# Shaping a nanobody against an IS200-like transposase protein

The starting design is a nanobody (VHH) that cannot be placed with confidence anywhere on its target, a transposase IS200-like domain-containing protein. Nothing here is measured in a lab: the structures are predicted, and each effect is judged from the computed interface.

Target sequence: MNNQTMTEIYKNRYSAFNLHVHLVFITKYRKKILNDLHHKYFSEYVAEICKDFDAELKECNGEADHVHMLIQYPPTVQLSKLVNNLKSVTSRRMRNEFLDLRGSYAKPVLWSRSYFAGSCGGASLDIIKNYIQNQQG

Starting nanobody: QVQLAETGGGLVQPGGARTLSCAASESISSMLAVGWYRQAPGKPRELVAEIFPSGFKEYGDSLKGRFTISRDNAANTVNLQMNNLAPEDTALYYCNAFVLEDAAVRSYWGQGTQVTVSS

Predicted starting complex, target first:
């Protein structure tokens, strides 16, 4: 488990950064279809995608109708591209892995078109981290 | 704490129309989503419609075309226009707000307003 505080400055070869985004994806039609196993696989898929973007998933959890992520990313990442990739790839992989999710919709969808994205830093990061860690236990 | 108050329910004739209104104690424009759900006796609660901060709207699968959701930021209300009502639309209609509070995502419900379509 990564115990680094969110106030730490991350560095790569040429830059120092401390950029975080708080993302919420909502199931299409707000259906209450996500269970604990779905959240486990979702967080694993998100962690893999984040590595492809030189980003790091810091926290991930949710309820039956949404997922909740805290992601650290470098300034070279276009946030809209990261989000679009997260939605597209997780929708496809989750629907391929779980028949109950695939059967929940007539079309090949999982997420609502809308999402929340908020920037954060400093003390607010600790507050966000605590809430995400405590969601659904 | 967000408090939601639904109004506009009542008895309506088949084929009739009705507008439901949801007044919120906090600014609707700052919420992640605000919408309407309904629950008929013996059935699970289902999404009717919801509206997002961008103005984007989503409707339940079988309800698009007859129902229209809108937001009135000045009145701080979310309204559901229901047209061509049928006995199958009889249900308790609930307002729901999906809110980000201190980084926690919270869901708040009103007490509901009954819509009854006489056969």
């Amino acid at each position: 488990m990564n115990n680094q505080t969110m106030t730490e400055i991350y560095k790569n070869r040429y830059s120092a950064f401390n950029l975080h985004v708080h993302l919420v994806f909502i199931t299409k039609y707000r259906k209450k279809i996500l269970n604990d196993l779905h959240h486990k696989y979702f967080s694993e898929y998100v962690a893999e995608i984040c590595k492809d973007f030189d980003a790091e998933l810091k926290e991930c959890n949710g309820e039956a109708d949404h997922v909740h992520m805290l992601i650290q990313y470098p300034p070279t990442v276009q946030l809209s591209k990261l989000v679009n990739n997260l939605k597209s790839v997780t929708s496809r992989r989750m629907r391929n892995e779980f028949l109950d999710l695939r059967g929940s919709y007539a079309k090949p969808v999982l997420w609502s078109r809308s999402y929340f994205a908020g920037s954060c830093g400093g003390a607010s990061l600790d507050i966000i981290k605590n809430y995400i860690q405590n969601q659904q236990g | 704490q967000v408090q939601l108050a639904e109004t506009g329910g009542g008895l309506v004739q088949p084929g009739g129309a009705r507008t439901l209104s949801c007044a919120a104690s906090e600014s609707i424009s700052s919420m992640l989503a605000v919408g309407w759900y309904r629950q008929a006796p013996g059935k699970p609660r289902e999404l009717v419609a919801e509206i997002f901060p961008s103005g984007f709207k989503e409707y339940g699968d079988s309800l698009k075309g007859r129902f229209t959701i809108s937001r009135d930021n000045a009145a701080n209300t979310v309204n559901l226009q229901m047209n061509n009502l049928a006995p199958e639309d009889t249900a308790l209609y609930y307002c729901n707000a999906f809110v980000l509070e201190d980084a926690a995502v919270r869901s708040y419900w009103g007490q509901g307003t009954q819509v009854t379509v006489s056969s």

Residues are numbered sequentially along each chain, not by an antibody scheme. Each candidate makes one or more swaps in the parent sequence, meaning the best nanobody so far. CDR1, CDR2 and CDR3 are its variable loops.

## 1. E50Q

What happens when E50Q removes a negative charge from CDR2? The swap is predicted to be deleterious. Neither version settles into a dependable pose, so contacts cannot explain the difference, and the parent sequence keeps E50.

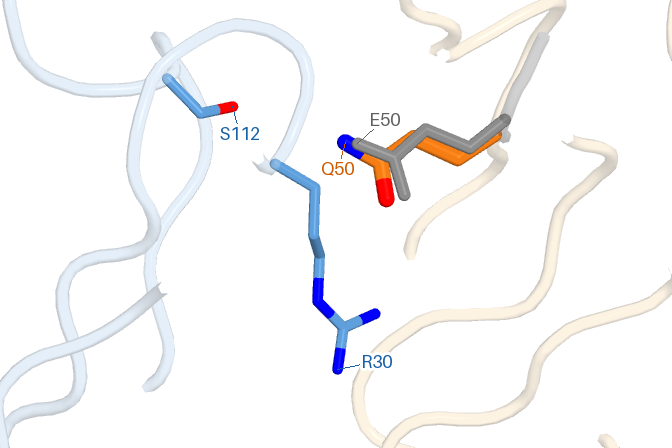
E50Q near target R30 and S112, with the old side chain in gray, the new one in orange and target residues in blue. These views use one predicted model apiece and draw its polar contacts as dashes; the text follows the consensus of the predictions, so the two can differ.

## 2. L32I

Does L32I, which moves a side-chain branch in CDR1, make a difference? It is predicted to be beneficial, and this candidate becomes the parent sequence. The previously unplaced nanobody now has a defined pose, with its I32 against V24 and F116 on the target's strands. Isoleucine branches closer to the backbone than leucine, a shape that may suit this hydrophobic patch better.

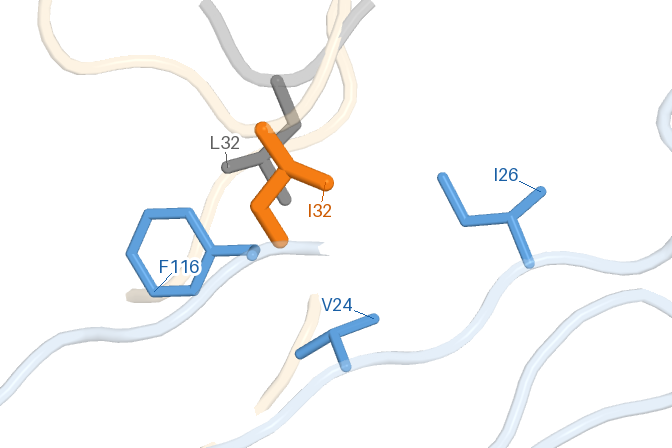
L32I beside target V24, I26 and F116.

## 3. F56I+V105Y

How does F56I+V105Y fare, taking a ring out of CDR2 and adding one to CDR3? The pair is predicted to be strongly deleterious. In the parent sequence, F56 lies against target R113 and S114, while V105 meets target V24, H66 and H68. The candidate has no reliable placement. Lost ring packing or crowding by tyrosine could each be responsible.

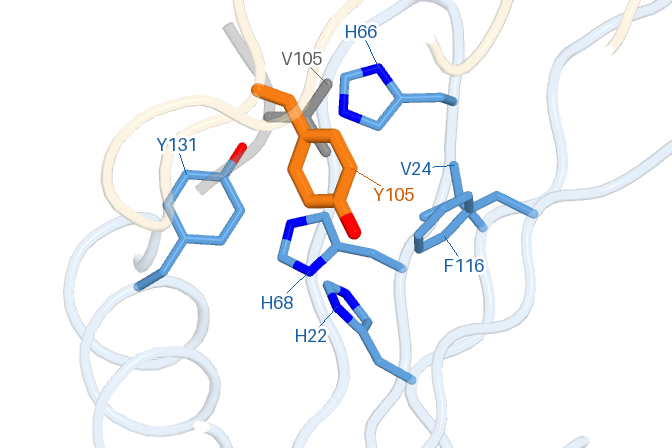
V105Y among target residues including V24, H66 and H68.

## 4. F52Y

What does the added hydroxyl of F52Y do in CDR2? It is predicted to be deleterious. The nanobody's F52 rests against target S114, but with tyrosine the pose becomes uncertain. The hydroxyl may be awkward to accommodate beside this target loop, although the ring itself is unchanged.

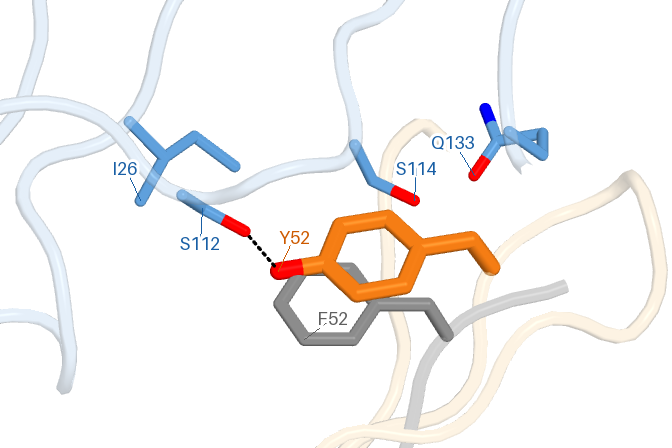
F52Y with target I26, S112, S114 and Q133.

## 5. F98K+A103S

What follows when F98K+A103S makes CDR3 more polar? The change is predicted to be strongly deleterious. Binder F98 had packed against target I26, R30 and H66, whereas A103 only grazed target H22 and H68. No clear pose survives. Putting a positive lysine near the target's arginine is a plausible cause, though the serine's share cannot be separated.

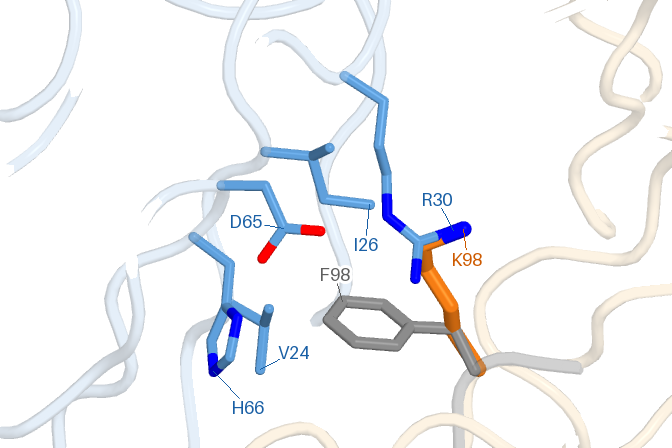
F98K laid onto the earlier design's pose, near target I26, R30 and H66.

## 6. I32V+V105F

How does I32V+V105F play out, shrinking a CDR1 side chain and enlarging one in CDR3? It is predicted to be highly deleterious. Both original residues touch target V24, with I32 also reaching target F116 and V105 reaching target H66 and H68. The defined pose disappears, suggesting that this surface needs particular shapes as well as hydrophobicity.

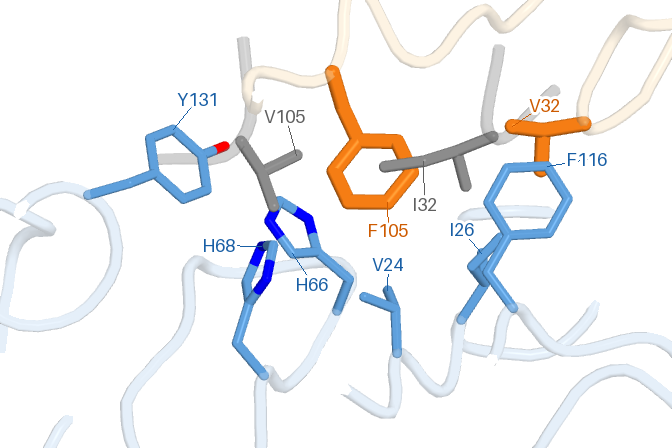
I32V+V105F around target V24, H66, H68 and F116.

## 7. F52E+S107Y

What comes of F52E+S107Y, an acid in CDR2 with an aromatic in CDR3? Together they are predicted to be strongly deleterious. Binder F52 had packed against target S114 and S107 had brushed target R30, but the candidate cannot be placed reliably. Glutamate may be a poor substitute for a packing ring, and the bulky tyrosine could also interfere.

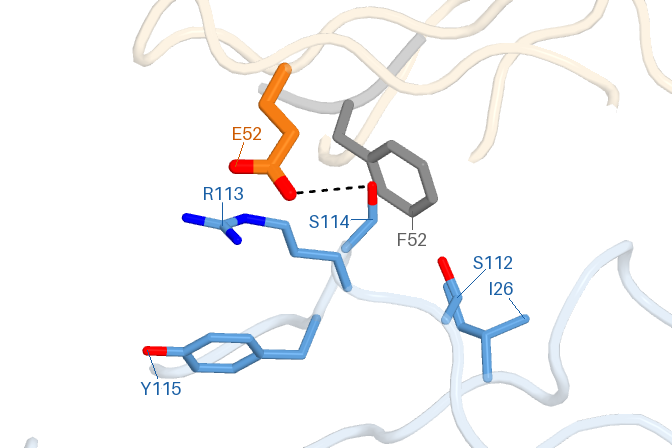
F52E beside target I26 and S112 through Y115.

## 8. L100K

How does CDR3 respond to the positive charge of L100K? This single swap is predicted to be strongly deleterious. The nanobody's L100 sits against target H22 and F116, and lysine leaves the pose unresolved. Those rings probably favor a compact nonpolar neighbor, since burying a charge means stripping away its water.

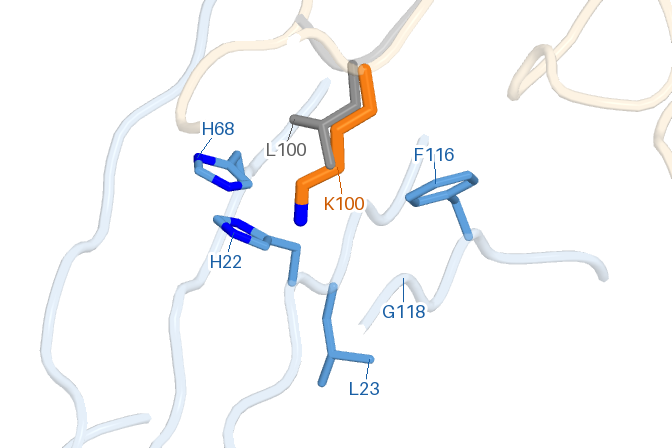
L100K overlaid on the earlier design's pose, near target H22, H68 and F116.

## 9. F52T+E58D

What if F52T+E58D shortens two CDR2 side chains? The result is predicted to be deleterious. Besides F52's contact with target S114, the parent sequence has a network around E58: a salt bridge to target K28, packing against K28 and Y29, and hydrogen bonds to the Y29 backbone and to S112. The candidate lacks a dependable pose. Aspartate may be too short to span these target partners, but losing the ring could matter as much.

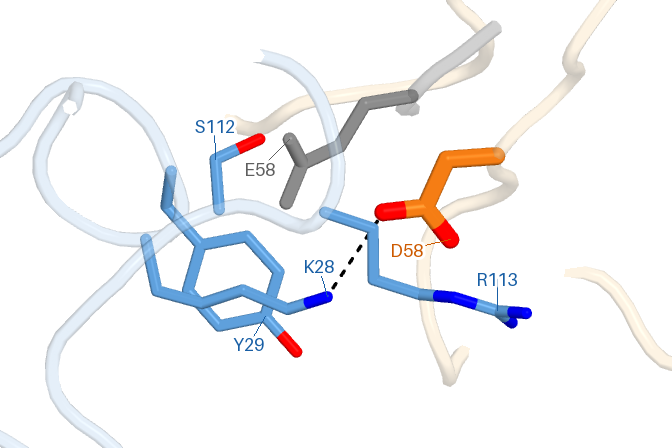
E58D with target K28, Y29, S112 and R113.

## 10. F98L+A104R

Where does F98L+A104R take CDR3? It is predicted to be strongly beneficial, and both swaps enter the parent sequence. Binder L98 keeps the packing against target I26 and R30 but gives up H66. R104 reaches target N61, where alanine had no lasting contact, and binder E50 now packs against target R30. A smaller hydrophobe may let the surfaces settle while arginine adds reach, though neither swap is tested alone.

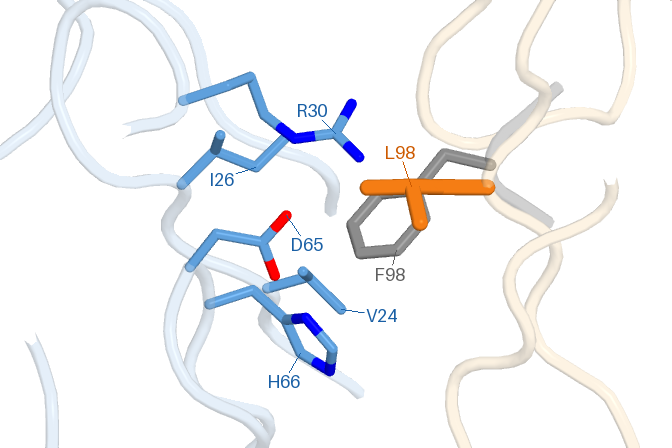
F98L near target I26, R30, D65 and H66.

## 11. P53Q+F56Y

What is the effect of P53Q+F56Y, which adds polar groups to CDR2? The pair is predicted to be beneficial and is carried forward. Binder Q53 lies against target F116, whereas proline had no steady partner, and Y56 preserves the ring's packing against target R113 and S114.

Nearby, binder F52 gains contact with target S112, while binder S54 and E58 pick up hydrogen bonds to target S114 and the Y29 backbone, respectively. Removing proline may free the loop to fit more closely, but the credit belongs to the pair.

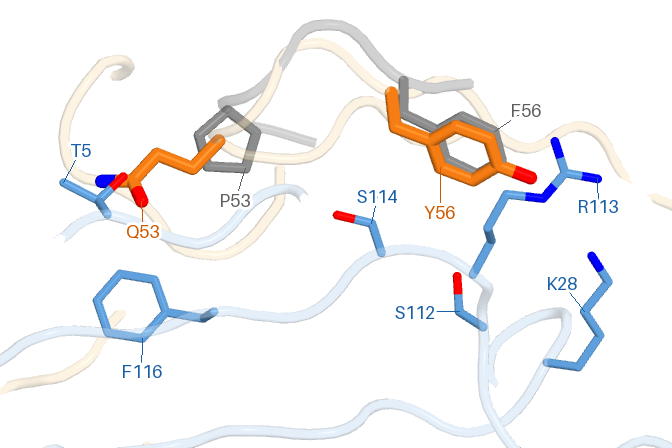
P53Q+F56Y alongside target S112, R113, S114 and F116.

## 12. I32L+S107Q

How does I32L+S107Q do, restoring leucine in CDR1 and adding an amide in CDR3? It is predicted to be strongly deleterious. Binder L32 still meets target V24 and F116, and Q107 hydrogen bonds to target R30 and D65, where serine only skimmed R30. Binder F52, however, loses target S112. These contacts hardly explain so large a drop, although its direction agrees with the earlier preference for isoleucine.

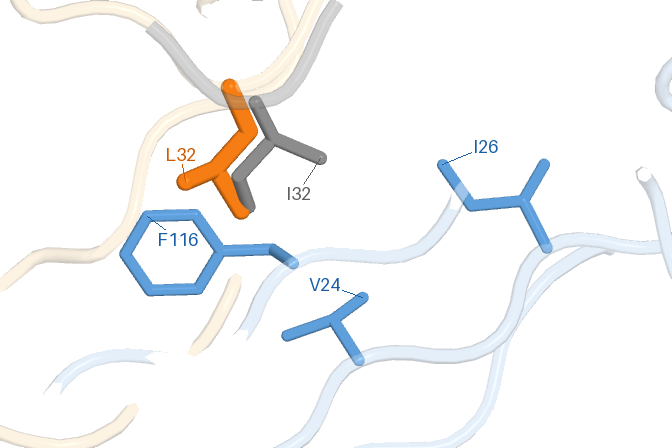
I32L beside target V24, I26 and F116.

## 13. F52Y+N96Y

What do the tyrosines of F52Y+N96Y bring to CDR2 and CDR3? They are predicted to be highly deleterious. Binder Y52 keeps the packing against target I26, S112 and S114 and adds a hydrogen bond to S112. Y96 retains asparagine's hydrogen bond to target R30 and also packs against it. Meanwhile, binder L98 loses target R30 and binder V105 loses target V24, so the added bulk may gain local contacts at the expense of the wider fit.

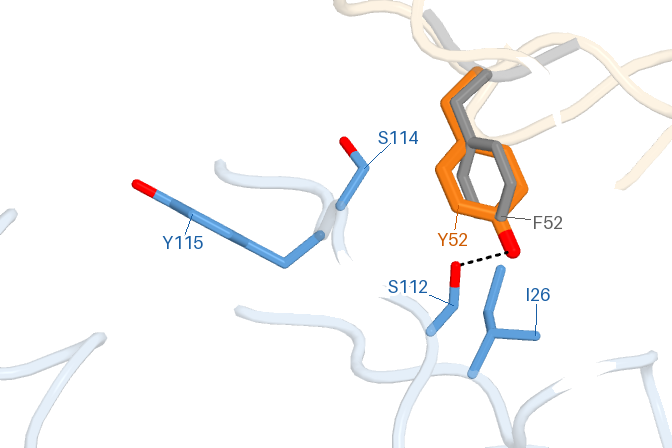
F52Y with target I26, S112, S114 and Y115.

## 14. A33L+S107E

What happens with A33L+S107E, a larger hydrophobe in CDR1 and an acid in CDR3? This candidate is predicted to be beneficial and becomes the parent sequence. Where alanine grazed target I26, binder L33 packs against both I26 and R30. E107 turns a faint contact with target R30 into a salt bridge, though it sits near the like-charged target D65.

The combined gains apparently outweigh that repulsion and some lost packing: binder Y37 with target R30, binder D61 with target Y29, and binder L98 with target I26.

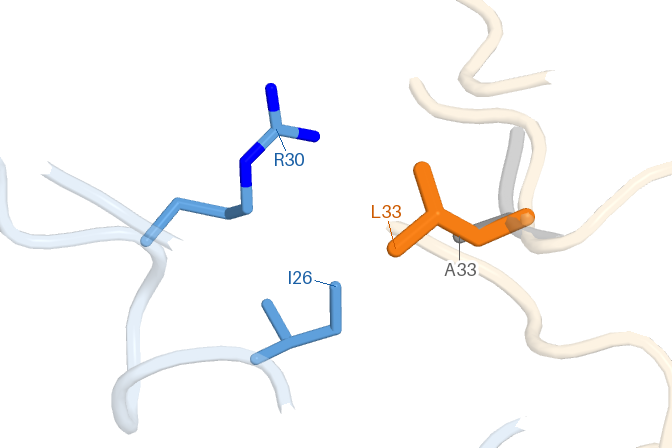
A33L next to target I26 and R30.

## 15. F52K+Q53I

How does CDR2 take F52K+Q53I? The pair is predicted to be strongly deleterious. Binder I53 touches target F116 as glutamine did. K52 keeps target I26 and hydrogen bonds to target S112, but lacks the ring's packing against S112 and S114. A flexible chain probably covers this loop less well, though isoleucine may contribute to the decline.

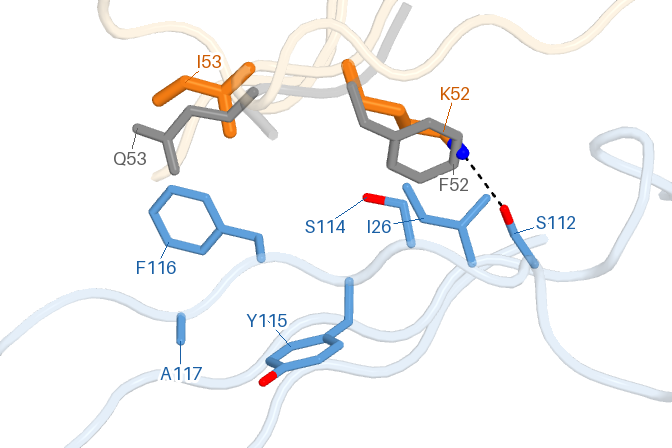
F52K+Q53I near target I26, S112, S114 and F116.

## 16. F52S

What does F52S do by itself in CDR2? It is predicted to be strongly deleterious. Of the ring's target partners, I26, S112 and S114, serine keeps only S114, and the pose shifts. Binder E50 loses its packing and salt bridge with target R30, and binder S54 loses its hydrogen bond to target S114. Binder D61 gains a hydrogen bond to target Y29 and L98 regains target I26, without making up the loss. The ring appears to hold the wider interface in register.

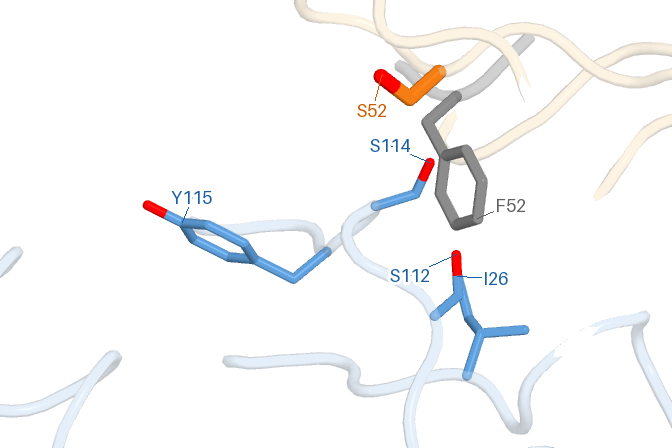
F52S with target I26, S112, S114 and Y115.

## 17. A103G

Does removing a methyl group from CDR3 with A103G matter? The swap is predicted to be neutral, and the parent sequence keeps alanine. Either residue only brushes target H22, E59, N61 and H68, so the methyl probably contributes little.

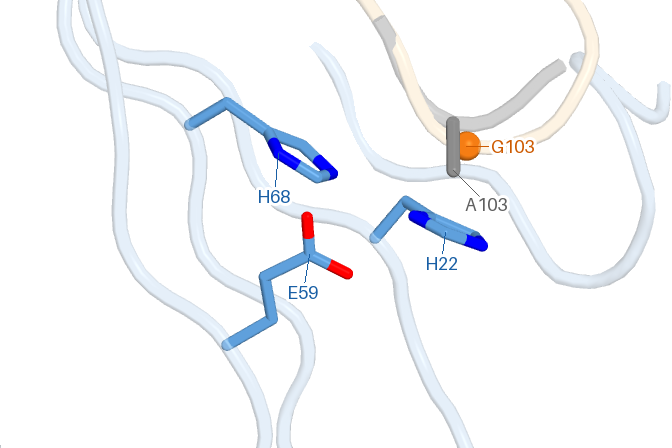
A103G near target H22, E59 and H68.

## What the target favors

The best design is candidate 14, carrying L32I+A33L+P53Q+F56Y+F98L+A104R+S107E. Its modelled interface is confident, and it is predicted to be far better than the start.

Final nanobody: QVQLAETGGGLVQPGGARTLSCAASESISSMILVGWYRQAPGKPRELVAEIFQSGYKEYGDSLKGRFTISRDNAANTVNLQMNNLAPEDTALYYCNALVLEDARVREYWGQGTQVTVSS

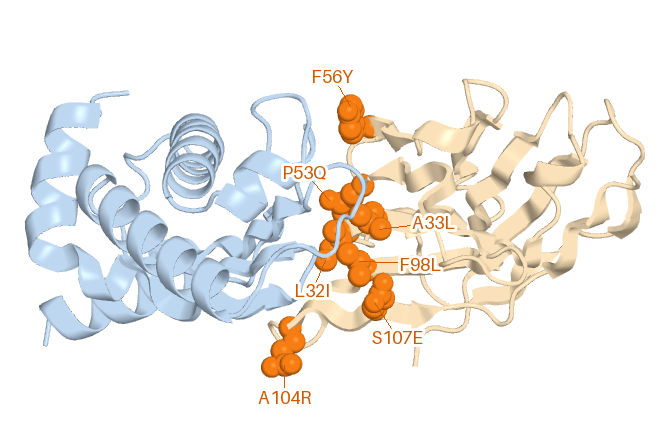
The final complex, with the target in pale blue, the binder in pale orange and side chains that differ from the start as orange spheres.

On the target's strands, the predictions favor branched nonpolar side chains. Binder I32 covers target V24 and F116, L33 covers I26, L100 covers H22 and F116, and V105 covers V24 and H66. Binder Q53 adds packing against F116.

Around target R30, they favor acids at binder E50 and E107, hydrogen-bond partners at N96 and framework Y37, and packing from L33 and L98. Binder E58 links target K28, Y29 and S112, while framework L47 rests against Y29. The target loop from S112 to S114 suits rings at binder positions 52 and 56, helped by a hydrogen bond from S54.

The predictions disfavor replacing binder F52, even with tyrosine, as well as leucine at 32, lysine at 100 and glutamine at 50. Aromatics at 96 or 105, lysine at 98 and a shorter acid at 58 also look unfavorable, but appear only in paired swaps. Overall, the predictions favor preserving close packing across the interface over adding hydrogen bonds that come at its expense.